The target is a UPF0033 domain-containing protein from Bacillota.

Target sequence: MIEVDCLGEICPVPIIRIKENLKSMKSGDSIKVVTDHSCTQQSVMDFFKNKKFKVQCEEVINGVWEITVIKG

Starting nanobody (VHH), numbered sequentially along the chain: QVQLVESGGGLVQPRGSLRLSCAASGFVESIHWISWYRQAPGKEREMVSTINMRSGELNYSDSVKGRFTISRDNAKNTVYLHMNSLKPEDTAVYYCNALLDEGYPWGQGTQVTVSS

In silico complex, binder last:
Amino acid sequence: MIEVDCLGEICPVPIIRIKENLKSMKSGDSIKVVTDHSCTQQSVMDFFKNKKFKVQCEEVINGVWEITVIKG
Amino acid sequence: QVQLVESGGGLVQPRGSLRLSCAASGFVESIHWISWYRQAPGKEREMVSTINMRSGELNYSDSVKGRFTISRDNAKNTVYLHMNSLKPEDTAVYYCNALLDEGYPWGQGTQVTVSS
């Protein structure tokens, strides 16, 4: 699993970071992004909608989210 | 399949204003975000402001917040960066960039110079 620290990063930086890593990932691989911007969840879900990816999001502490994208 | 062309750069005095344009052409329906970046001599390219072309969400870096405004004209497929209260530190080449479904094209850049 690849982990990417996006604390303090504004949209669309987290999406760009995910895309940069996707080229080296195989089906079933995952990437986890840590963010403190609530808009990132919806932006990632919208960007990967209708693609072969699974997106999961969890608020791990108040104001901090972990977003996991799994390559299908 | 998306081309971006910046314009509007120039020489301006401190506390002056400029408006930059980023005109998009080609398959513009694929654009999720338009972003402005800048790169000063000897420095890394830094994000300045972004706009979500689907939702209208706007973002600004702390260095320009309150001085710069990003906007769009959908009829012209153009995004603007309105720069006010310009400082010598704002001197840089300004680039626009598009986040697409596939690809991340850049424009050629436009020079902004704020005299010291």
């Amino acid at each position: 699993m690849i982990e990417v620290d996006c604390l303090g990063e504004i949209c669309p930086v987290p999406i760009i970071r995910i895309k940069e890593n996707l080229k080296s990932m195989k089906s079933g691989d995952s990437i986890k992004v840590v963010t403190d911007h609530s808009c990132t969840q919806q932006s990632v879900m919208d960007f990967f909608k209708n693609k072969k990816f699974k997106v999961q999001c969890e608020e791990v502490i108040n104001g901090v989210w972990e977003i996991t994208v799994i390559k299908g | 399949q998306v081309q971006l062309v910046e314009s509007g750069g120039g020489l301006v005095q401190p506390r002056g204003s400029l408006r930059l344009s980023c005109a998009a052409s080609g398959f513009v329906e694929s654009i999720h975000w338009i972003s402005w970046y800048r790169q000063a001599p000897g420095k890394e390219r830094e994000m300045v402001s972004t706009i979500n072309m689907r939702s209208g969400e706007l973002n600004y870096s702390d260095s320009v917040k309150g001085r710069f405004t990003i906007s769009r004209d959908n009829a012209k497929n153009t995004v603007y960066l309105h720069m006010n209260s310009l400082k010598p530190e704002d001197t840089a080449v300004y680039y626009c960039n598009a986040l697409l479904d596939e690809g991340y094209p850049w424009g050629q850049g436009t020079q902004v110079t704020v005299s010291s």

All structures and changes in binding described here were computed, not measured.

## Design 1: Asn52Tyr/Gly103Ala

In the starting binder, Asn52 in CDR2 only grazed target Ser43, and Gly103 in CDR3 only grazed target Lys19. The Asn52Tyr/Gly103Ala variant was predicted to bind about as well as the starting sequence, which remained the parent sequence. Tyr52 hydrogen-bonded to target Asp46, and binder Arg54 gained a salt bridge to the same residue, while Ala103 stayed marginal. The added polar contacts brought no evident benefit.

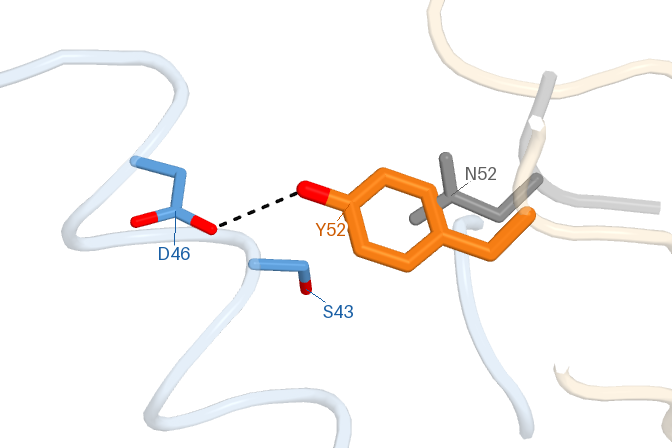
Asn52Tyr, with the old side chain in gray, the new one in orange, and target Ser43 and Asp46 in blue. Dashes in these pictures mark polar contacts in a single prediction; a bond that most other predictions lack is treated as absent in the text.

## Design 2: Ser55Phe

Ser55, in CDR2, had no lasting contact with the target. The prediction for Ser55Phe was a gain in affinity, and the change was carried forward. Phe55 lay against Gln42 and Asp46 on a target helix, and binder Arg54 formed a salt bridge with Asp46. The ring probably covered surface that serine could not reach, since even polar side chains offer carbon atoms to pack against.

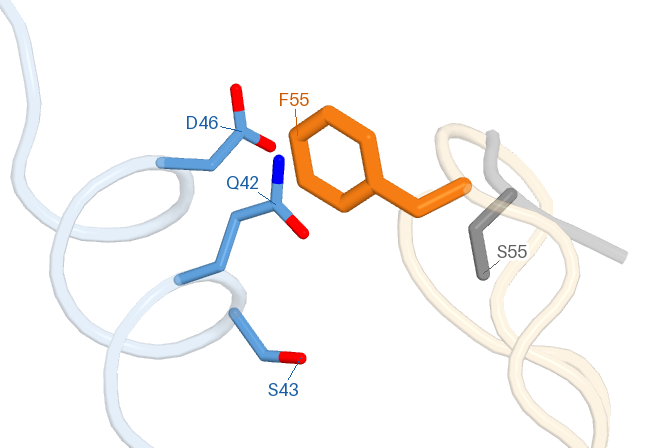
Ser55Phe beside target Gln42, Ser43 and Asp46.

## Design 3: Asn52Phe/Glu102Phe

Binder Asn52 made only glancing contact with target Ser43, as did Glu102 in CDR3 with target Lys19. As modelled, the Asn52Phe/Glu102Phe variant bound far worse than the parent sequence. It yielded no reliable model of the complex, so contacts could not explain the loss, and neither change could be blamed alone.

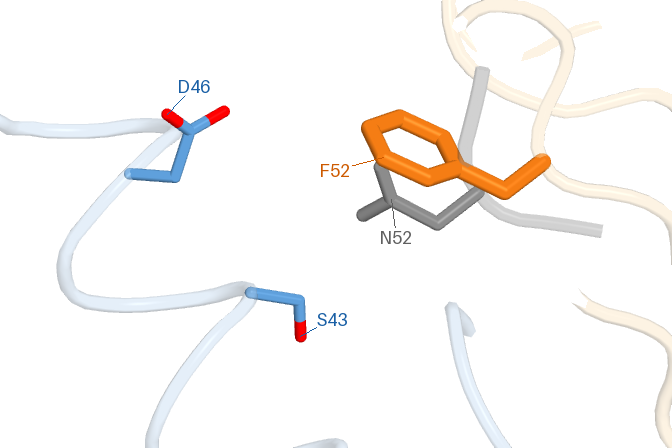
Asn52Phe beside target Ser43 and Asp46.

## Design 4: Phe55Ser/Glu57Phe

In CDR2, Phe55 rested on target Gln42 and Asp46, while Glu57 touched target Cys39 and hydrogen-bonded to Ser43. Once Phe55Ser/Glu57Phe was introduced, the predicted interaction weakened.

Ser55 made no steady contact, and Phe57 kept only Cys39. Binder Arg54 lost its salt bridge, and binder Thr50 lost its packing and hydrogen bond with target Cys11, although binder Tyr104 gained contacts with target Glu20. Undoing the earlier gain at position 55 plausibly contributed.

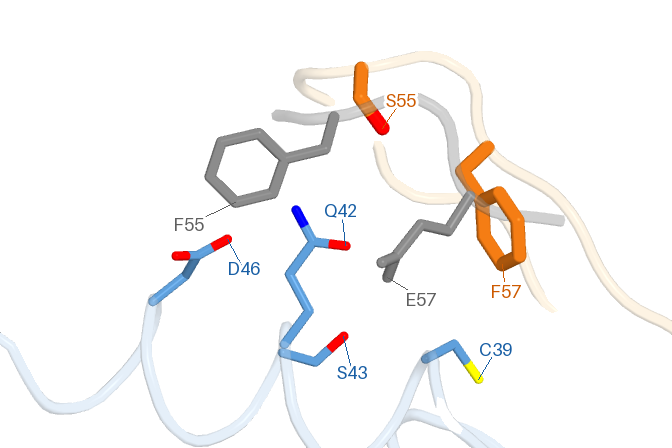
Phe55Ser/Glu57Phe with target Cys39, Gln42, Ser43 and Asp46.

## Design 5: Arg54Val

Arg54, in CDR2, formed a salt bridge with target Asp46. Carrying Arg54Val, the nanobody was expected to be a weaker binder than the parent sequence. Val54 had no consistent contact with the target, which suggested that arginine's reach and positive charge were useful beside this acidic residue.

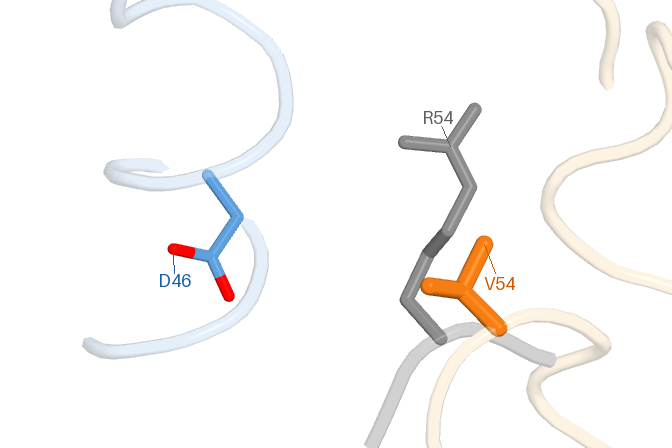
Arg54Val beside target Asp46.

## Design 6: Tyr104Gly

Tyr104, in CDR3, lay against Ile16 on a target helix. The Tyr104Gly variant was predicted to bind far less avidly than the parent sequence. It could not be placed on the target with confidence. Removing the side chain may have uncovered hydrophobic Ile16, and glycine may also have loosened the loop.

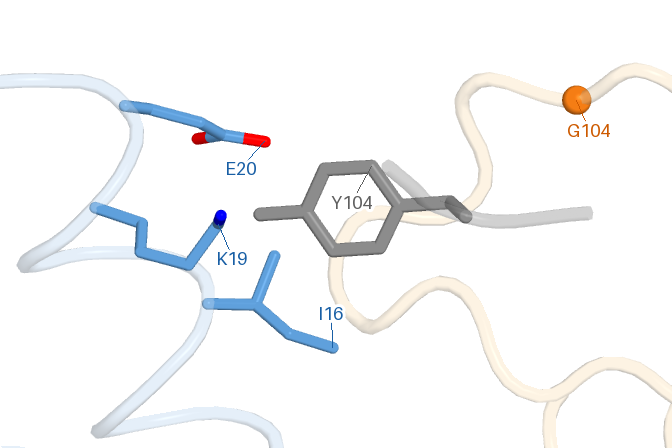
Tyr104Gly laid onto the earlier design's pose, with target Ile16, Lys19 and Glu20.

## Design 7: Trp33Met

Trp33, in CDR1, covered Cys11 and Pro12 in a target loop and reached target Ser43. For Trp33Met, the computed result was a loss in affinity.

Met33 kept the loop contacts but not Ser43. Binder Ser35 now touched Pro12, but framework Met47 left target Pro12 and Val13, and binder Thr50 lost its hydrogen bond to the Cys11 backbone. The broad, rigid indole probably helped seat the loop against these neighbors.

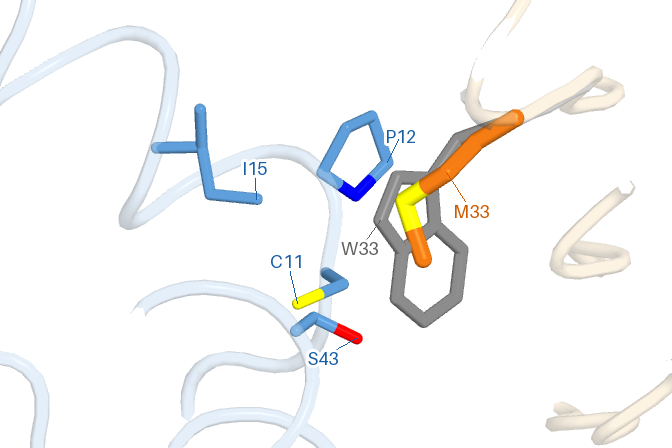
Trp33Met with target Cys11, Pro12, Ile15 and Ser43.

## Design 8: Thr50Gln

Thr50, in CDR2, hydrogen-bonded to the backbone of target Cys11 and packed against Cys11 and Pro12. In the prediction, the Thr50Gln variant bound much worse than the parent sequence. No dependable binding arrangement emerged. Glutamine can also form hydrogen bonds, but may have been too long for a site so near the target backbone.

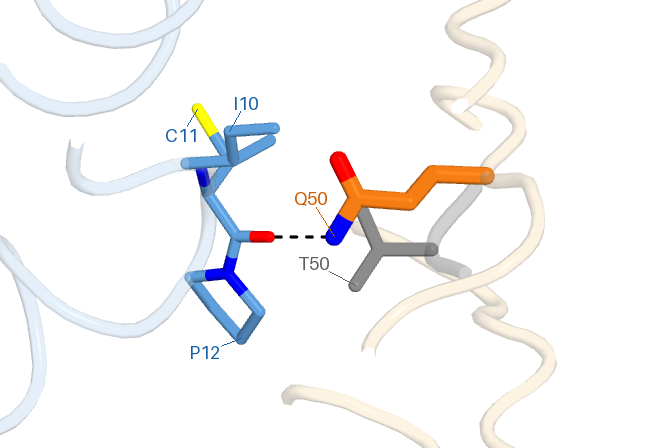
Thr50Gln with target Ile10, Cys11 and Pro12.

## Design 9: Phe55Leu/Tyr104Glu

Binder Phe55 contacted target Gln42 and Asp46, and binder Tyr104 contacted target Ile16. With Phe55Leu/Tyr104Glu introduced, the predicted strength of the interaction stayed about the same, and the parent sequence was kept.

Leu55 touched only Gln42, and binder Arg54 lost its salt bridge. Glu104 still leaned on Ile16 and added a salt bridge to target Lys19. A gain in one loop may have offset a loss in the other, though neither change was tested alone.

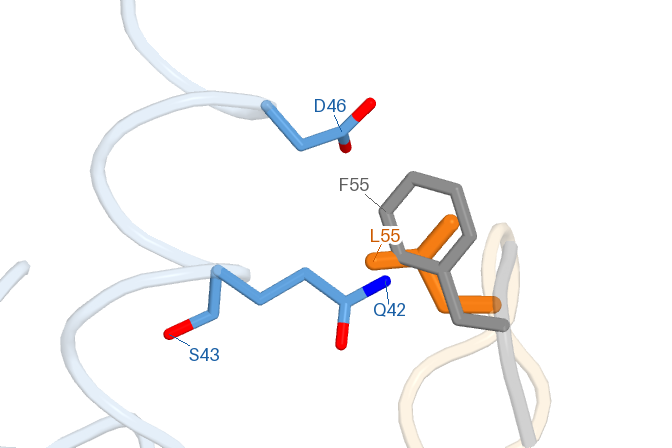
Phe55Leu beside target Gln42, Ser43 and Asp46.

## Design 10: Glu57Tyr/Tyr104Met

Binder Glu57 touched target Cys39 and hydrogen-bonded to Ser43, while binder Tyr104 rested on target Ile16. Carrying Glu57Tyr/Tyr104Met, the nanobody was predicted to be a stronger binder, and it became the parent sequence.

Tyr57 packed against target Cys39 and Gln42 and hydrogen-bonded to Gln42, while Met104 kept Ile16. Binder Trp33 also reached Cys39, and binder Thr50 stopped packing against target Cys11. Tyrosine's ring and hydroxyl may have suited this partly polar helix, but the gain belonged to the pair.

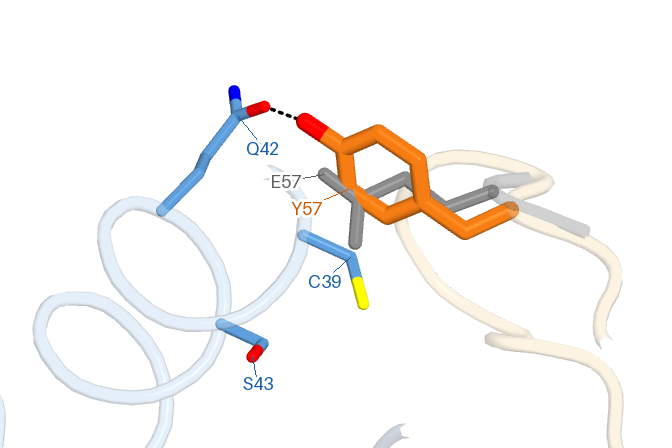
Glu57Tyr with target Cys39, Gln42 and Ser43.

## Design 11: Trp33Tyr

Binder Trp33 now touched target Cys11, Pro12, Cys39 and Ser43. The Trp33Tyr variant was expected to bind less avidly than the parent sequence.

Tyr33 kept all but Cys39 and hydrogen-bonded to Ser43. Binder Asn52 also bonded to Ser43, and binder Asp101 gained a backbone hydrogen bond with target Lys19. These polar additions apparently could not replace tryptophan's larger surface, consistent with the methionine result.

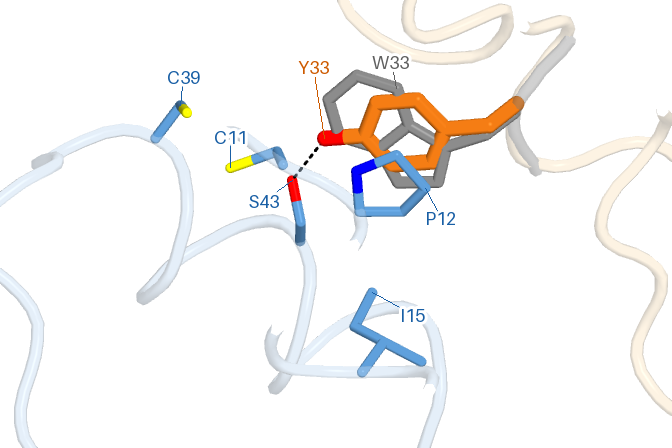
Trp33Tyr with target Cys11, Pro12, Ile15, Cys39 and Ser43.

## Design 12: Phe55Gln/Tyr57Lys

Together, binder Phe55 and Tyr57 covered target Cys39, Gln42 and Asp46, with Tyr57 hydrogen-bonded to Gln42. The prediction for Phe55Gln/Tyr57Lys was a large loss in affinity.

Gln55 hydrogen-bonded to Asp46 and Lys57 touched Cys39, but neither held Gln42. In CDR1, His32 lost a hydrogen bond to Asp46, and Trp33 lost target Cys39 and Ser43. Two flexible polar chains probably covered this helix less well than two rings.

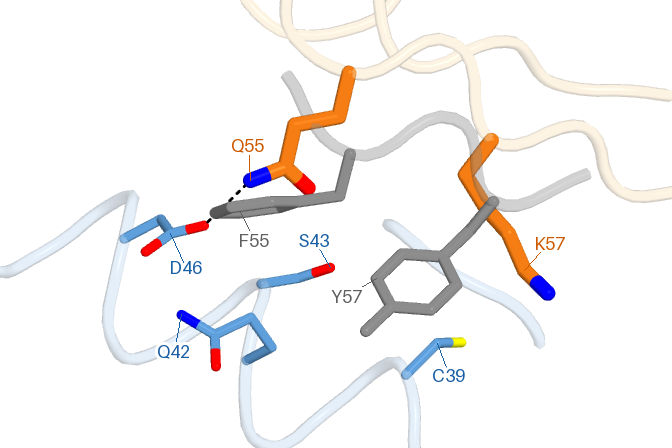
Phe55Gln/Tyr57Lys with target Cys39, Gln42, Ser43 and Asp46.

## Design 13: Asn59His/Leu99Phe

Asn59 in CDR2 touched target Ile10, and Leu99 in CDR3 nestled among target Pro12, Ile15, Ile16 and Phe47. As computed, the Asn59His/Leu99Phe variant bound far worse than the parent sequence. Its position on the target was too uncertain to assign contacts. Phenylalanine may have overfilled leucine's hydrophobic site, but His59 could also have been responsible.

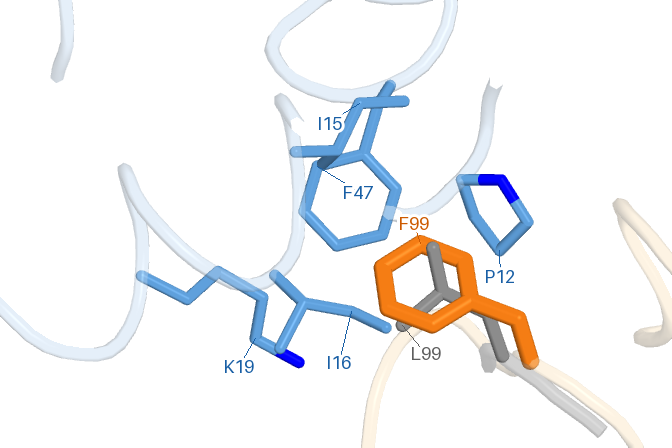
Leu99Phe with target Pro12, Ile15, Ile16, Lys19 and Phe47.

## Design 14: Ser30Ala/Asp101Phe

Ser30 in CDR1 had no stable target contact, and Asp101 in CDR3 made a backbone hydrogen bond with target Lys51. Once Ser30Ala/Asp101Phe was introduced, the predicted interaction strengthened greatly, and both changes were carried forward.

Phe101 packed against target Leu22, Phe47, Phe48 and Lys51. It and binder Leu100 made backbone hydrogen bonds with target Lys19, while binder Trp33 lost target Cys39. Ala30 remained unengaged, so replacing a charge with a ring beside this largely hydrophobic patch was the likelier cause, although it was not isolated.

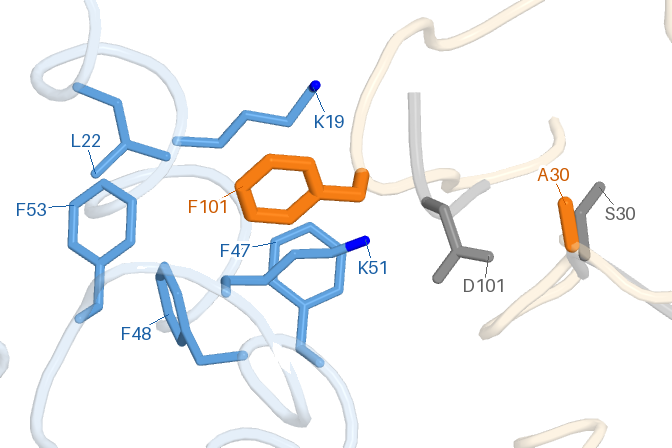
Ser30Ala/Asp101Phe with target Lys19, Leu22, Phe47, Phe48, Lys51 and Phe53.

## Design 15: Trp33Leu/Asn59Ile

Binder Trp33 contacted target Cys11, Pro12 and Ser43, and binder Asn59 contacted target Ile10. Carrying Trp33Leu/Asn59Ile, the nanobody was predicted to be a far weaker binder than the parent sequence.

Leu33 retained only Pro12, while Ile59 touched Ile10 and Cys11. Binder Asn52 and Arg54 gained contacts, but Thr50 lost its hydrogen bond, Met47 lost target Val13, and Leu99 lost target Pro12. This fitted a need for tryptophan's breadth, though Ile59 may have contributed.

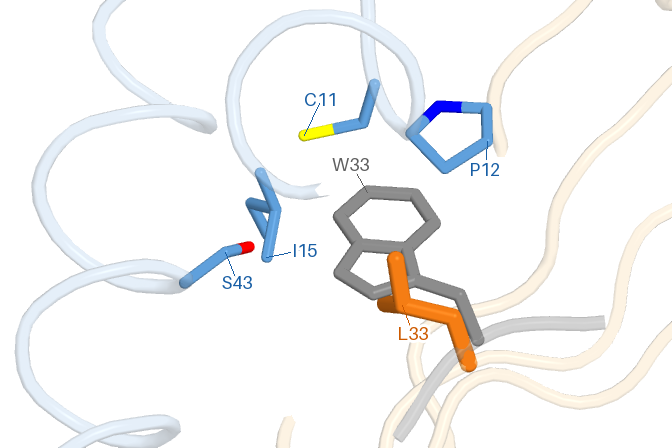
Trp33Leu with target Cys11, Pro12, Ile15 and Ser43.

## Design 16: Phe55Thr/Phe101His

Binder Phe55 lay on target Gln42 and Asp46, and binder Phe101 on target Leu22, Phe47, Phe48 and Lys51. For Phe55Thr/Phe101His, the computed result was a steep drop in affinity.

Thr55 found no lasting partner. His101 preserved the backbone hydrogen bond with target Lys19 but packed only against Phe47. Binder His32 and Trp33 lost target Asp46 and Ser43, respectively. Reduced nonpolar coverage at both sites was a plausible cause.

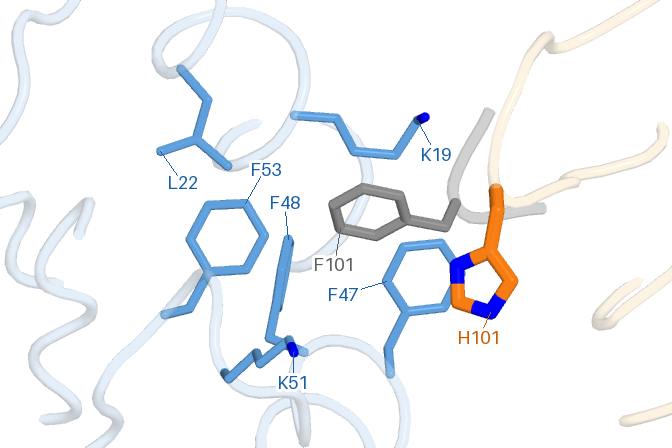
Phe101His with target Lys19, Leu22, Phe47, Phe48, Lys51 and Phe53.

## Design 17: Asn59Tyr

Binder Asn59 touched only target Ile10. The Asn59Tyr variant was predicted to bind less avidly than the parent sequence. Tyr59 reached target Cys11 and Cys39 as well as Ile10, but binder Thr50 lost its hydrogen bond to the Cys11 backbone. The bulky ring may have nudged the target loop out of place, costing more than the extra packing returned.

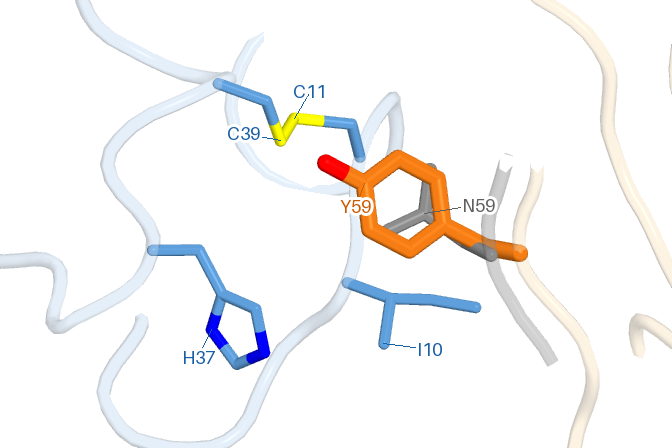
Asn59Tyr with target Ile10, Cys11, His37 and Cys39.

## Design 18: Thr50Met

Binder Thr50 hydrogen-bonded to the backbone of target Cys11 and touched Pro12. As modelled, the Thr50Met variant bound far worse than the parent sequence.

Met50 packed against target Ile10 and Pro12 without that bond. Binder Asn59 bonded to the Cys11 backbone instead, and binder Gly103 gained a backbone bond with target Lys19. However, binder Met47 lost Ile10, and binder Leu99 lost Pro12 and Lys19. Like glutamine, methionine was probably too long here.

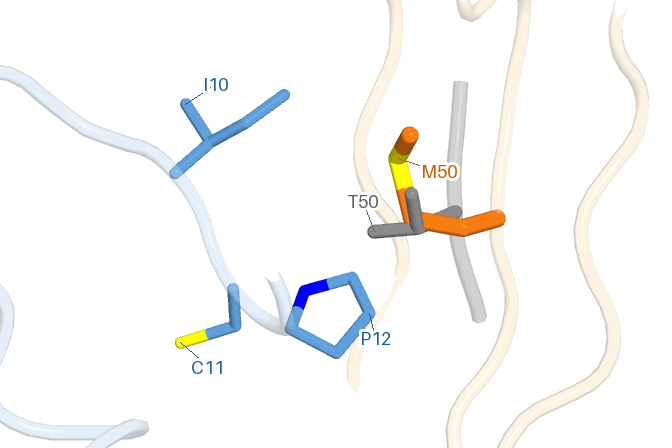
Thr50Met with target Ile10, Cys11 and Pro12.

## The resulting binder

Design 14 was the best overall, carrying Ser30Ala/Ser55Phe/Glu57Tyr/Asp101Phe/Tyr104Met. It was predicted to bind far better than the starting nanobody, and its interface was modelled with confidence.

Final sequence: QVQLVESGGGLVQPRGSLRLSCAASGFVEAIHWISWYRQAPGKEREMVSTINMRFGYLNYSDSVKGRFTISRDNAKNTVYLHMNSLKPEDTAVYYCNALLFEGMPWGQGTQVTVSS

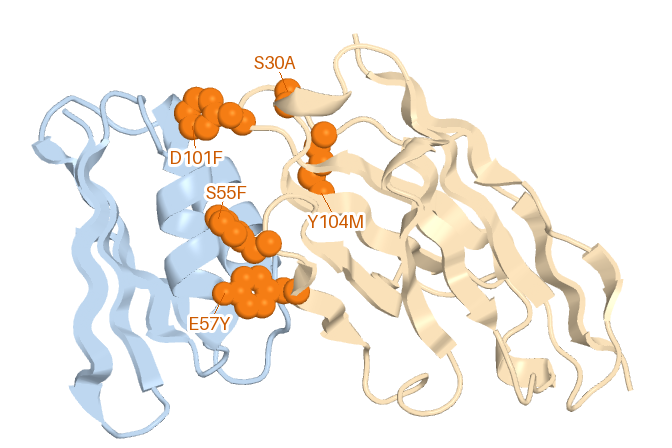
The whole final complex, with the target in pale blue, the binder in pale orange, and side chains that differ from the start as orange spheres.

## What the predictions favored

At the target's Ile10 to Pro12 loop, the predictions favored a broad tryptophan at binder position 33, a short, hydrogen-bonding threonine at 50 and a modest asparagine at 59, with the untested framework Met47 alongside. On the target helix spanning Cys39 to Asp46, they favored phenylalanine at 55, a positively charged arginine at 54 and, on evidence from paired changes, tyrosine at 57. Binder His32 also engaged Asp46 but was never varied.

In CDR3, they favored hydrophobic coverage, though mostly through paired changes: Leu99 among target Pro12, Ile15, Ile16 and Phe47, and Phe101 against target Leu22, Phe47 and Phe48. Position 104 appeared more tolerant, provided its side chain reached target Ile16.

The predictions argued against lengthening residue 50, shrinking residue 33, adding bulk at 59 or possibly 99, placing glycine at 104, and trading the rings at 55, 57 and 101 for more polar side chains. Extra contacts alone did not ensure a gain, and every design seen to lose the bond between binder Thr50 and target Cys11 was predicted to bind more weakly.